The target is ADP-ribose pyrophosphatase.

Target sequence: MTFEEKTLKSERIYEGKIINLRRDTVTVVNGESQREIVEHRGGAVIAAVKDDGKMLMVKQFRKPVERIMLEVPAGKLDPGEEAADAALRELKEETGYSAVDIRLLTKMYPSVGYSEELLYLYLCTGLTKGETAFDDNEAIDIEEYDIDDLYEMVMNGQIEDGKSQVAILMVKGLLAEGKFQEYLNRSGLSDKTES

Starting nanobody, numbered sequentially along the chain: QVQLQESGGGLVQPGGSLRLSCAASGFTLSDYNNYWVRQAPEKGLEWVSTILGGTGSTYYKDSVKGRFTVSRDNAKNTLYLQMNSLKPEDAAQYYCAAREDTVLVLEFYRGQGTQVTVSS

Predicted starting complex, target first:
Amino acid sequence: MTFEEKTLKSERIYEGKIINLRRDTVTVVNGESQREIVEHRGGAVIAAVKDDGKMLMVKQFRKPVERIMLEVPAGKLDPGEEAADAALRELKEETGYSAVDIRLLTKMYPSVGYSEELLYLYLCTGLTKGETAFDDNEAIDIEEYDIDDLYEMVMNGQIEDGKSQVAILMVKGLLAEGKFQEYLNRSGLSDKTES
Amino acid sequence: QVQLQESGGGLVQPGGSLRLSCAASGFTLSDYNNYWVRQAPEKGLEWVSTILGGTGSTYYKDSVKGRFTVSRDNAKNTLYLQMNSLKPEDAAQYYCAAREDTVLVLEFYRGQGTQVTVSS
Repeated sequence: MTFEEKTLKSERIYEGKIINLRRDTVTVVNGESQREIVEHRGGAVIAAVKDDGKMLMVKQFRKPVERIMLEVPAGKLDPGEEAADAALRELKEETGYSAVDIRLLTKMYPSVGYSEELLYLYLCTGLTKGETAFDDNEAIDIEEYDIDDLYEMVMNGQIEDGKSQVAILMVKGLLAEGKFQEYLNRSGLSDKTES
Repeated sequence: QVQLQESGGGLVQPGGSLRLSCAASGFTLSDYNNYWVRQAPEKGLEWVSTILGGTGSTYYKDSVKGRFTVSRDNAKNTLYLQMNSLKPEDAAQYYCAAREDTVLVLEFYRGQGTQVTVSS
């Protein structure tokens, strides 16, 4: 039987620019305990797949782990912003691409044991660069990979970012024979097959 | 019964304007992403614009930005495409479409289209 932990009191520990931290005293099976809870606005995560089947990746320095990481494009929601709009905005900002079609893959809590952060993972297809493409050497460190190569990198431990692992594995799972290829070729805007 | 019905096509001179309409029945347009797509003879289906469900944010193919405006009247459950400064390359059969926001649904609703002809 799972036990619901009811909040007896809450204490604000820190209010920051990106996160807030609270500490709740809660009921547990054998009395009371404390939970440290990170409050976070959440974000959009983009599995951006080109017509040729390659997926867009970016490299970012991640201060908490002190390393450059290979990740899917992603960014925080702005106040009042819908998640799909955030996804399209962040895709454009980080890669220079726009997408004809956007569909929700899943929602995920990356660290549910202590964080409220909710990520919205989108599949974006029908990718087009704007009229003025960025020079890769000047502004954006983007790379393109075959989905099978990314899958192998996840399985070999070469991609350690959790939201990127989920995005890659879900896209790989959509690679059912004929189904995913047909979708990519039509961008979801082709004629329906009549029956 | 779900239905999308386009109207407003016709013959126009280069530089002219047309307003296309797409009336939906059997479902609520604003719950879905809505699209305008077009098909010229001997060419494939080409995306023109998108209006997202909910907030109604709009997106356009580069070649029509500044000339075309997509909009939705939620009270009339109707999608519009205002086309200005029309060019010969804009001539096509125009379709409106809608699709659920989930990867589990691959198909979308699409109307039968309305013809836009641009000639001098």

All structures and effects on binding described here are computed predictions, not measurements.

## Trial 1: Val103Ile

Binder Val103, in CDR3, rests against target Leu105. Per the model, Val103Ile probably impairs recognition of the target severely compared with the starting design, the first baseline. The variant has no reliable bound position, so its contacts cannot explain why one added methyl group costs so much here.

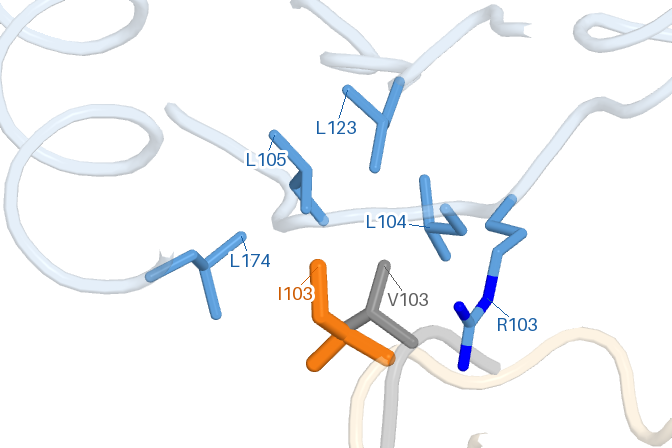
Val103Ile, with the old side chain in gray, the new one in orange, and target residues including Leu104, Leu105 and Leu123 in blue. Dashes in these pictures mark polar contacts in a single prediction; some don't hold up in repeat predictions, and the text doesn't count them.

## Trial 2: Leu106Asp

Leu106Asp puts an acid in place of a CDR3 leucine that lies against target Tyr183. The mutation seems favorable to predicted binding and enters the baseline. The aspartate forms a salt bridge with target Arg103, which plausibly outweighs both the lost packing and the nearby negative charge of target Glu182.

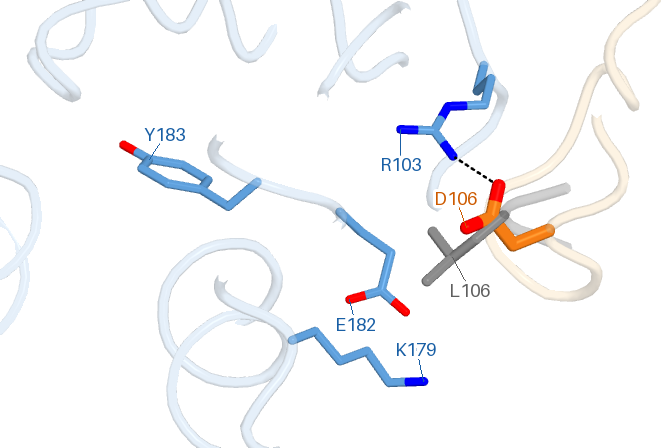
Leu106Asp beside target Arg103, Lys179, Glu182 and Tyr183.

## Trial 3: Arg99Phe/Thr102Val

Arg99Phe/Thr102Val alters two CDR3 residues. Binder Arg99 forms a salt bridge with target Asp101 and lies against target Arg103 despite their like charges, while binder Thr102 hydrogen-bonds to the backbone of target Leu104.

The variant is predicted to bind far less strongly than the baseline, and it cannot be placed with confidence. Both mutations remove polar groups used at the interface, but this trial cannot separate their effects.

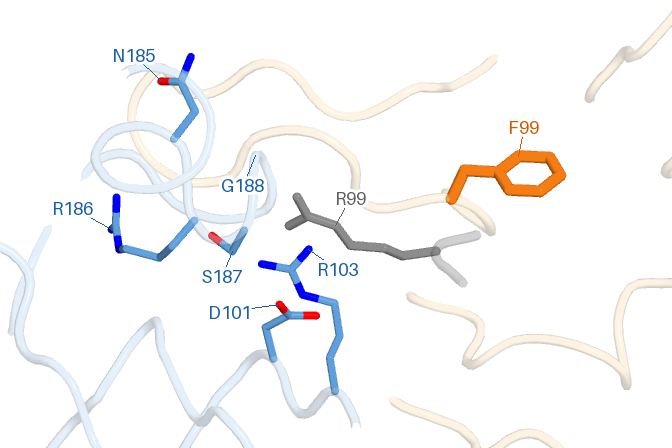
Arg99Phe, with the variant laid onto the earlier design's pose, near target Asp101 and Arg103.

## Trial 4: Arg99Leu

Arg99Leu changes only the binder arginine that pairs with target Asp101. Benchmarked against the baseline, the variant ranks far lower for predicted binding. No dependable complex emerges, but leucine cannot form a salt bridge, and that loss probably contributes.

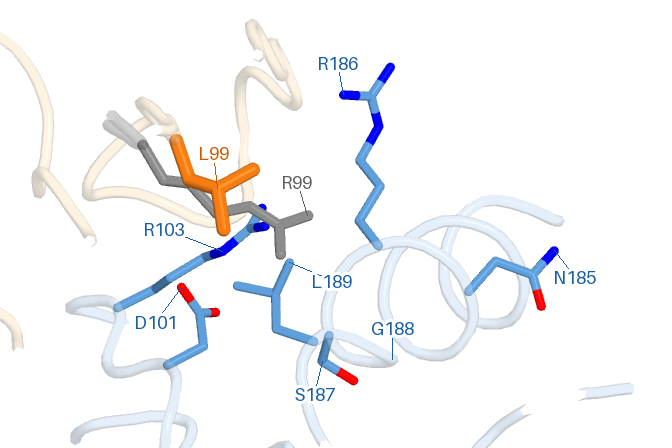
Arg99Leu near target Asp101, Arg103 and Asn185 through Leu189.

## Trial 5: Tyr35Asn

In CDR1, binder Tyr35 hydrogen-bonds to target Asp101 and touches target Leu189. There is reason to expect that Tyr35Asn makes binding much weaker. The variant's placement is uncertain; asparagine, although able to form hydrogen bonds, may be too short to reach the tyrosine's partners.

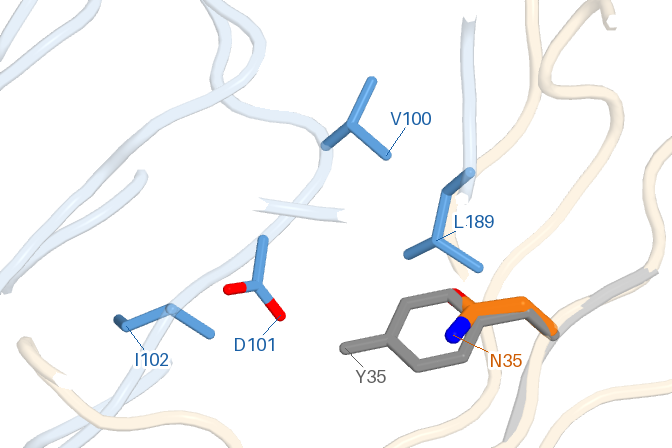
Tyr35Asn, laid onto the earlier design's pose, with target Val100, Asp101, Ile102 and Leu189.

## Trial 6: Val103Leu

In the baseline, binder Val103 shares a backbone hydrogen bond with target Leu104 and nestles among target Leu104, Leu105 and Leu123. Per the model, Val103Leu probably impairs recognition greatly. No well-defined bound arrangement results. Since both side chains are hydrophobic, size or shape is the likelier cause in this baseline.

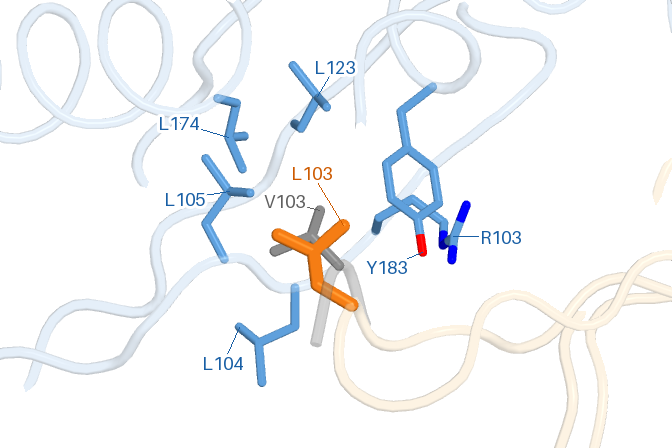
Val103Leu among target Leu104, Leu105, Leu123, Leu174 and Tyr183.

## Trial 7: Glu100Ser

Binder Glu100, in CDR3, only grazes target Arg103. It seems that Glu100Ser, when placed in the baseline, is favorable to modelled binding, and it is carried forward with Leu106Asp.

The serine's contact is just as marginal. Elsewhere, binder Arg99 gains a hydrogen bond to the backbone of target Glu182, and binder Asp62 stops packing against target Glu131. The benefit may be indirect, with removal of a neighboring negative charge freeing the binder's arginine to engage the target.

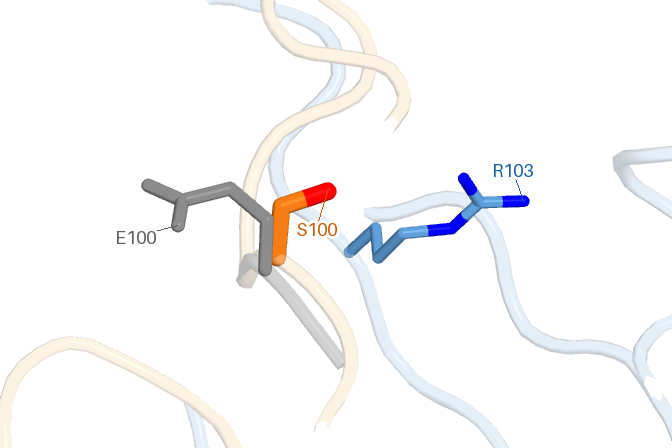
Glu100Ser beside target Arg103.

## Trial 8: Arg99Ala

Binder Arg99 now lies against target Asp101 and Arg103, keeps its salt bridge, and bonds to the backbone of target Glu182. The Arg99Ala variant is expected to bind less strongly than the baseline.

Alanine merely brushes target Arg103. Binder Leu45 and Phe108 also lose contact with target Gly188, and Leu45 loses its backbone hydrogen bond with target Asp191. The arginine may therefore help seat this target loop as well as supply a charge.

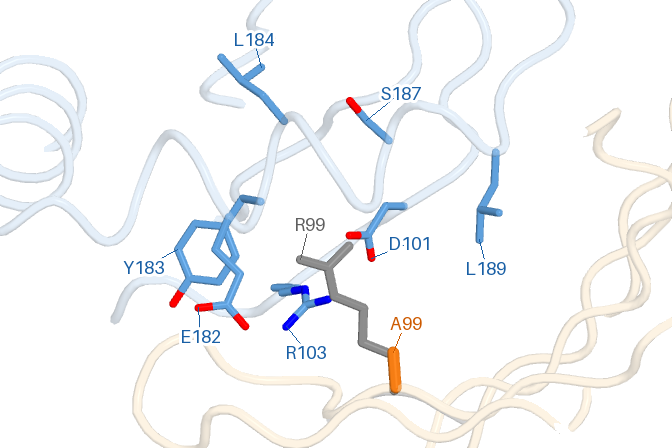
Arg99Ala near target Asp101, Arg103 and Glu182.

## Trial 9: Arg99Leu

Arg99Leu again replaces the binder's salt-bridge partner for target Asp101, now with Glu100Ser present. Against the baseline, the variant ranks far lower for computed binding. The leucine touches target Leu189 but makes none of the arginine's polar bonds, and binder Leu45 loses its hold on target Gly188 and Asp191. Added packing by binder Tyr35 and Val103 apparently cannot compensate.

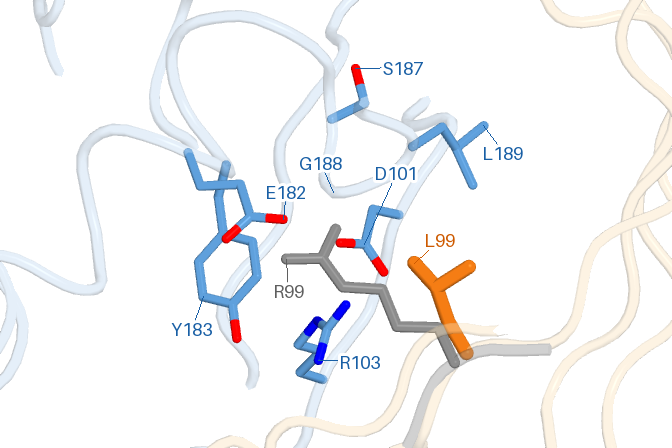
Arg99Leu with target Asp101, Arg103, Gly188 and Leu189.

## Trial 10: Arg99Phe

Arg99Phe, this time alone, puts an aromatic ring where the binder's arginine meets target Asp101 and Arg103. There is reason to expect much weaker binding.

The ring touches both residues, and binder Asp106 gains a salt bridge with target Arg186, but the arginine's polar bonds and some loop contacts disappear. Packing seems no substitute for charge. Alanine costs less than leucine or phenylalanine, perhaps because nonpolar bulk shields the target's charges from water.

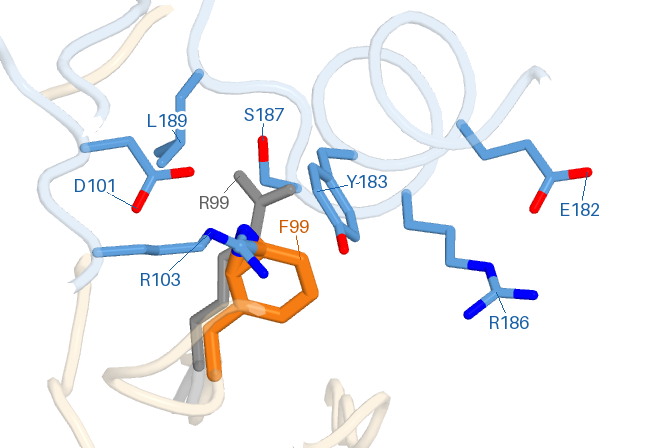
Arg99Phe near target Asp101, Arg103 and Arg186.

## Trial 11: Tyr35Arg

Tyr35Arg replaces the binder tyrosine that bonds to target Asp101 and touches target Leu189. Per the model, it probably leaves recognition about intact, and the baseline keeps tyrosine.

The arginine forms a salt bridge with target Asp101, lies against target Val100 and hydrogen-bonds to the backbone of target Ser187. Other binder residues gain contacts with target Arg186 but lose some with target Glu182, Gly188 and Leu189. These changes plausibly cancel, and the contrast with asparagine suggests that the position needs a long hydrogen-bond donor.

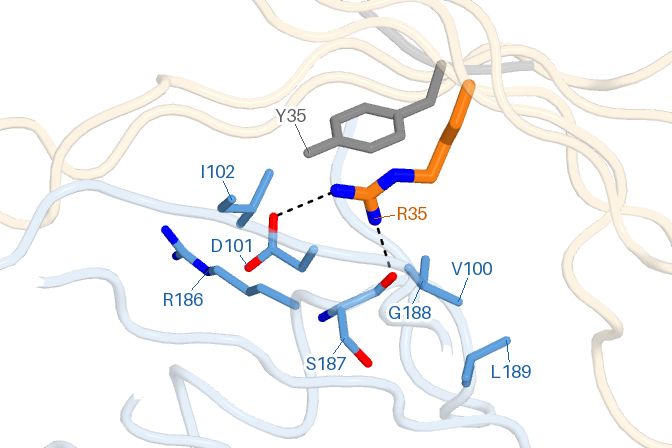
Tyr35Arg beside target Val100, Asp101, Ser187 and Leu189.

## Trial 12: Val103Tyr

Binder Val103 now contacts target Leu105, Leu123 and Tyr183 while pairing with the backbone of target Leu104. Placed in the baseline, Val103Tyr seems unfavorable to predicted binding. Tyrosine keeps the backbone bond and the contact with target Leu105, but trades target Leu123 and Tyr183 for Leu174. Its large ring and polar tip may fit this hydrophobic patch less well.

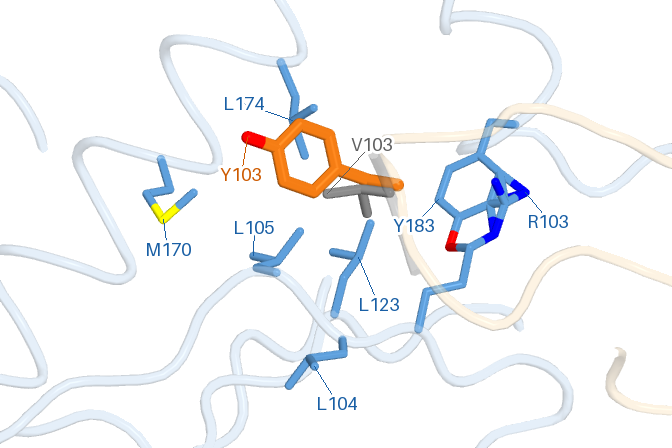
Val103Tyr among target Leu104, Leu105, Leu123, Leu174 and Tyr183.

## Trial 13: Asp101Trp

The binder's own Asp101, in CDR3, makes a backbone-to-backbone hydrogen bond with target Leu104. In the prediction, the Asp101Trp variant seems to bind less strongly than the baseline. Tryptophan preserves that bond and adds packing against the same leucine, but binder Arg99 loses its bond to target Glu182. The bulky ring may disturb how CDR3 sits.

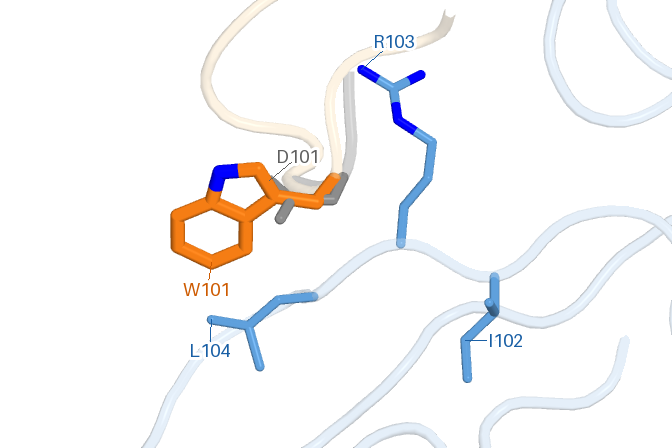
Binder Asp101Trp beside target Ile102, Arg103 and Leu104.

## Trial 14: Val103Ile

Val103Ile returns in a baseline carrying Glu100Ser/Leu106Asp, where the valine touches target Leu105, Leu123 and Tyr183. Benchmarked against that baseline, the variant ranks about equally for predicted binding and is not adopted.

Isoleucine retains the backbone bond with target Leu104 and contacts target Arg103, Leu105, Leu174 and Tyr183. Given the large penalty in the first trial, tolerance of the extra methyl group appears to depend on the rest of CDR3.

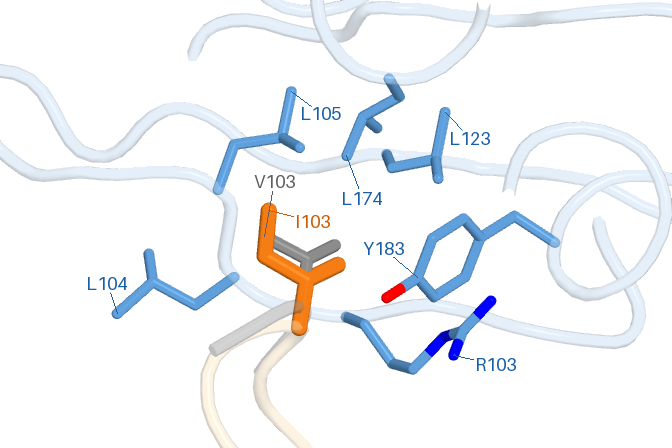
Val103Ile with target Arg103, Leu105, Leu174 and Tyr183.

## Trial 15: Thr55His/Asp101Thr

Binder Thr55, in CDR2, rests against target Glu82, and binder Asp101 pairs with the backbone of target Leu104. There is reason to expect that Thr55His/Asp101Thr makes binding stronger, and both mutations join the baseline.

Each new residue keeps its predecessor's contact, so the contacts do not explain the gain. Histidine may suit the neighboring acid, and threonine may favor an extended backbone, but neither can be credited alone.

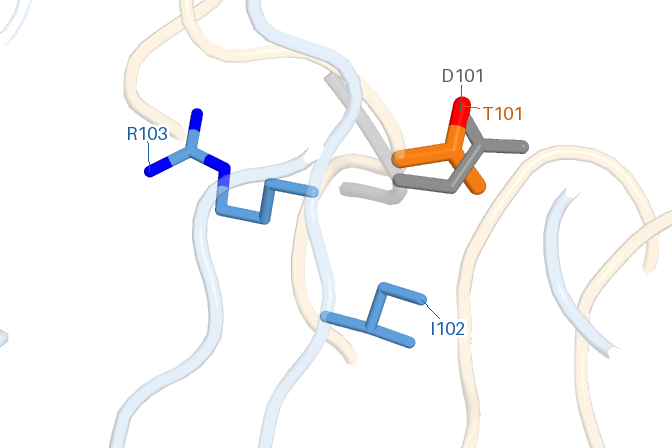
Binder Asp101Thr near target Ile102 and Arg103.

## Trial 16: Leu52Gly/Val105Leu

Binder Leu52, in CDR2, lightly touches target Ala84, Asp85 and Ile102, while binder Val105, in CDR3, has no persistent target contact. Per the model, Leu52Gly/Val105Leu probably impairs recognition severely, and the baseline stands. Neither new residue engages the target steadily. Glycine might loosen CDR2, or leucine might reshape CDR3, but the cause remains unresolved.

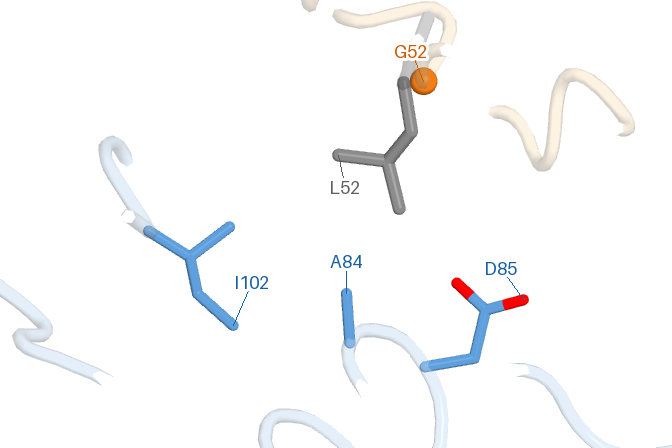
Leu52Gly beside target Ala84, Asp85 and Ile102.

## What the predictions favor

The best design carries Thr55His/Glu100Ser/Asp101Thr/Leu106Asp. It ranks far above the start for predicted binding, and its interface is modelled with confidence.

Final sequence: QVQLQESGGGLVQPGGSLRLSCAASGFTLSDYNNYWVRQAPEKGLEWVSTILGGHGSTYYKDSVKGRFTVSRDNAKNTLYLQMNSLKPEDAAQYYCAARSTTVLVDEFYRGQGTQVTVSS

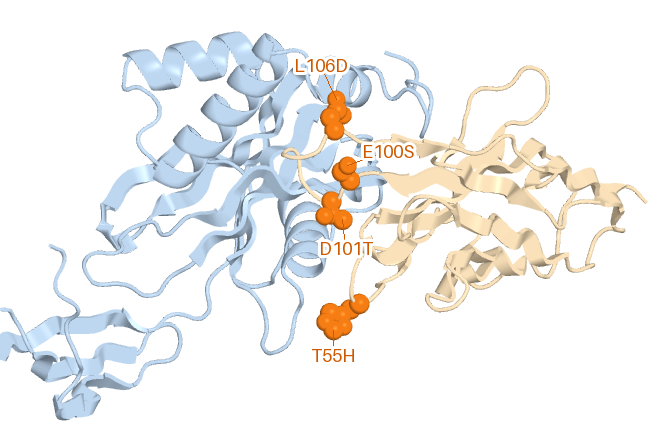
The final complex, with the target in pale blue, the binder in pale orange, and side chains that differ from the start as orange spheres.

The predictions favor long polar side chains directed at target Asp101: arginine at binder position 99, and tyrosine or arginine at 35. Binder residues 101 and 103 pair with the strand backbone at target Leu104, and a compact valine at 103 suits the adjoining leucines. Serine is preferred to glutamate at binder position 100, and aspartate to leucine at 106, although the aspartate's salt bridge is not among the final contacts. Binder His55 and Thr101 are favored as a pair.

Around this core, binder Val37, Leu45, Phe108 and Arg110 hold the target loop from Gly188 to Asp191. Binder Asn33 bonds to the backbone of target Ile102, binder Trp47 covers target Val100, and binder Ser57 and Tyr59 bond to target Asp85; none of these positions is varied here.

The predictions argue against nonpolar replacements for binder Arg99, a short side chain at 35, tryptophan at 101, and the Leu52Gly/Val105Leu pair. They also discourage enlarging binder Val103, which is neutral at best among the variants tried.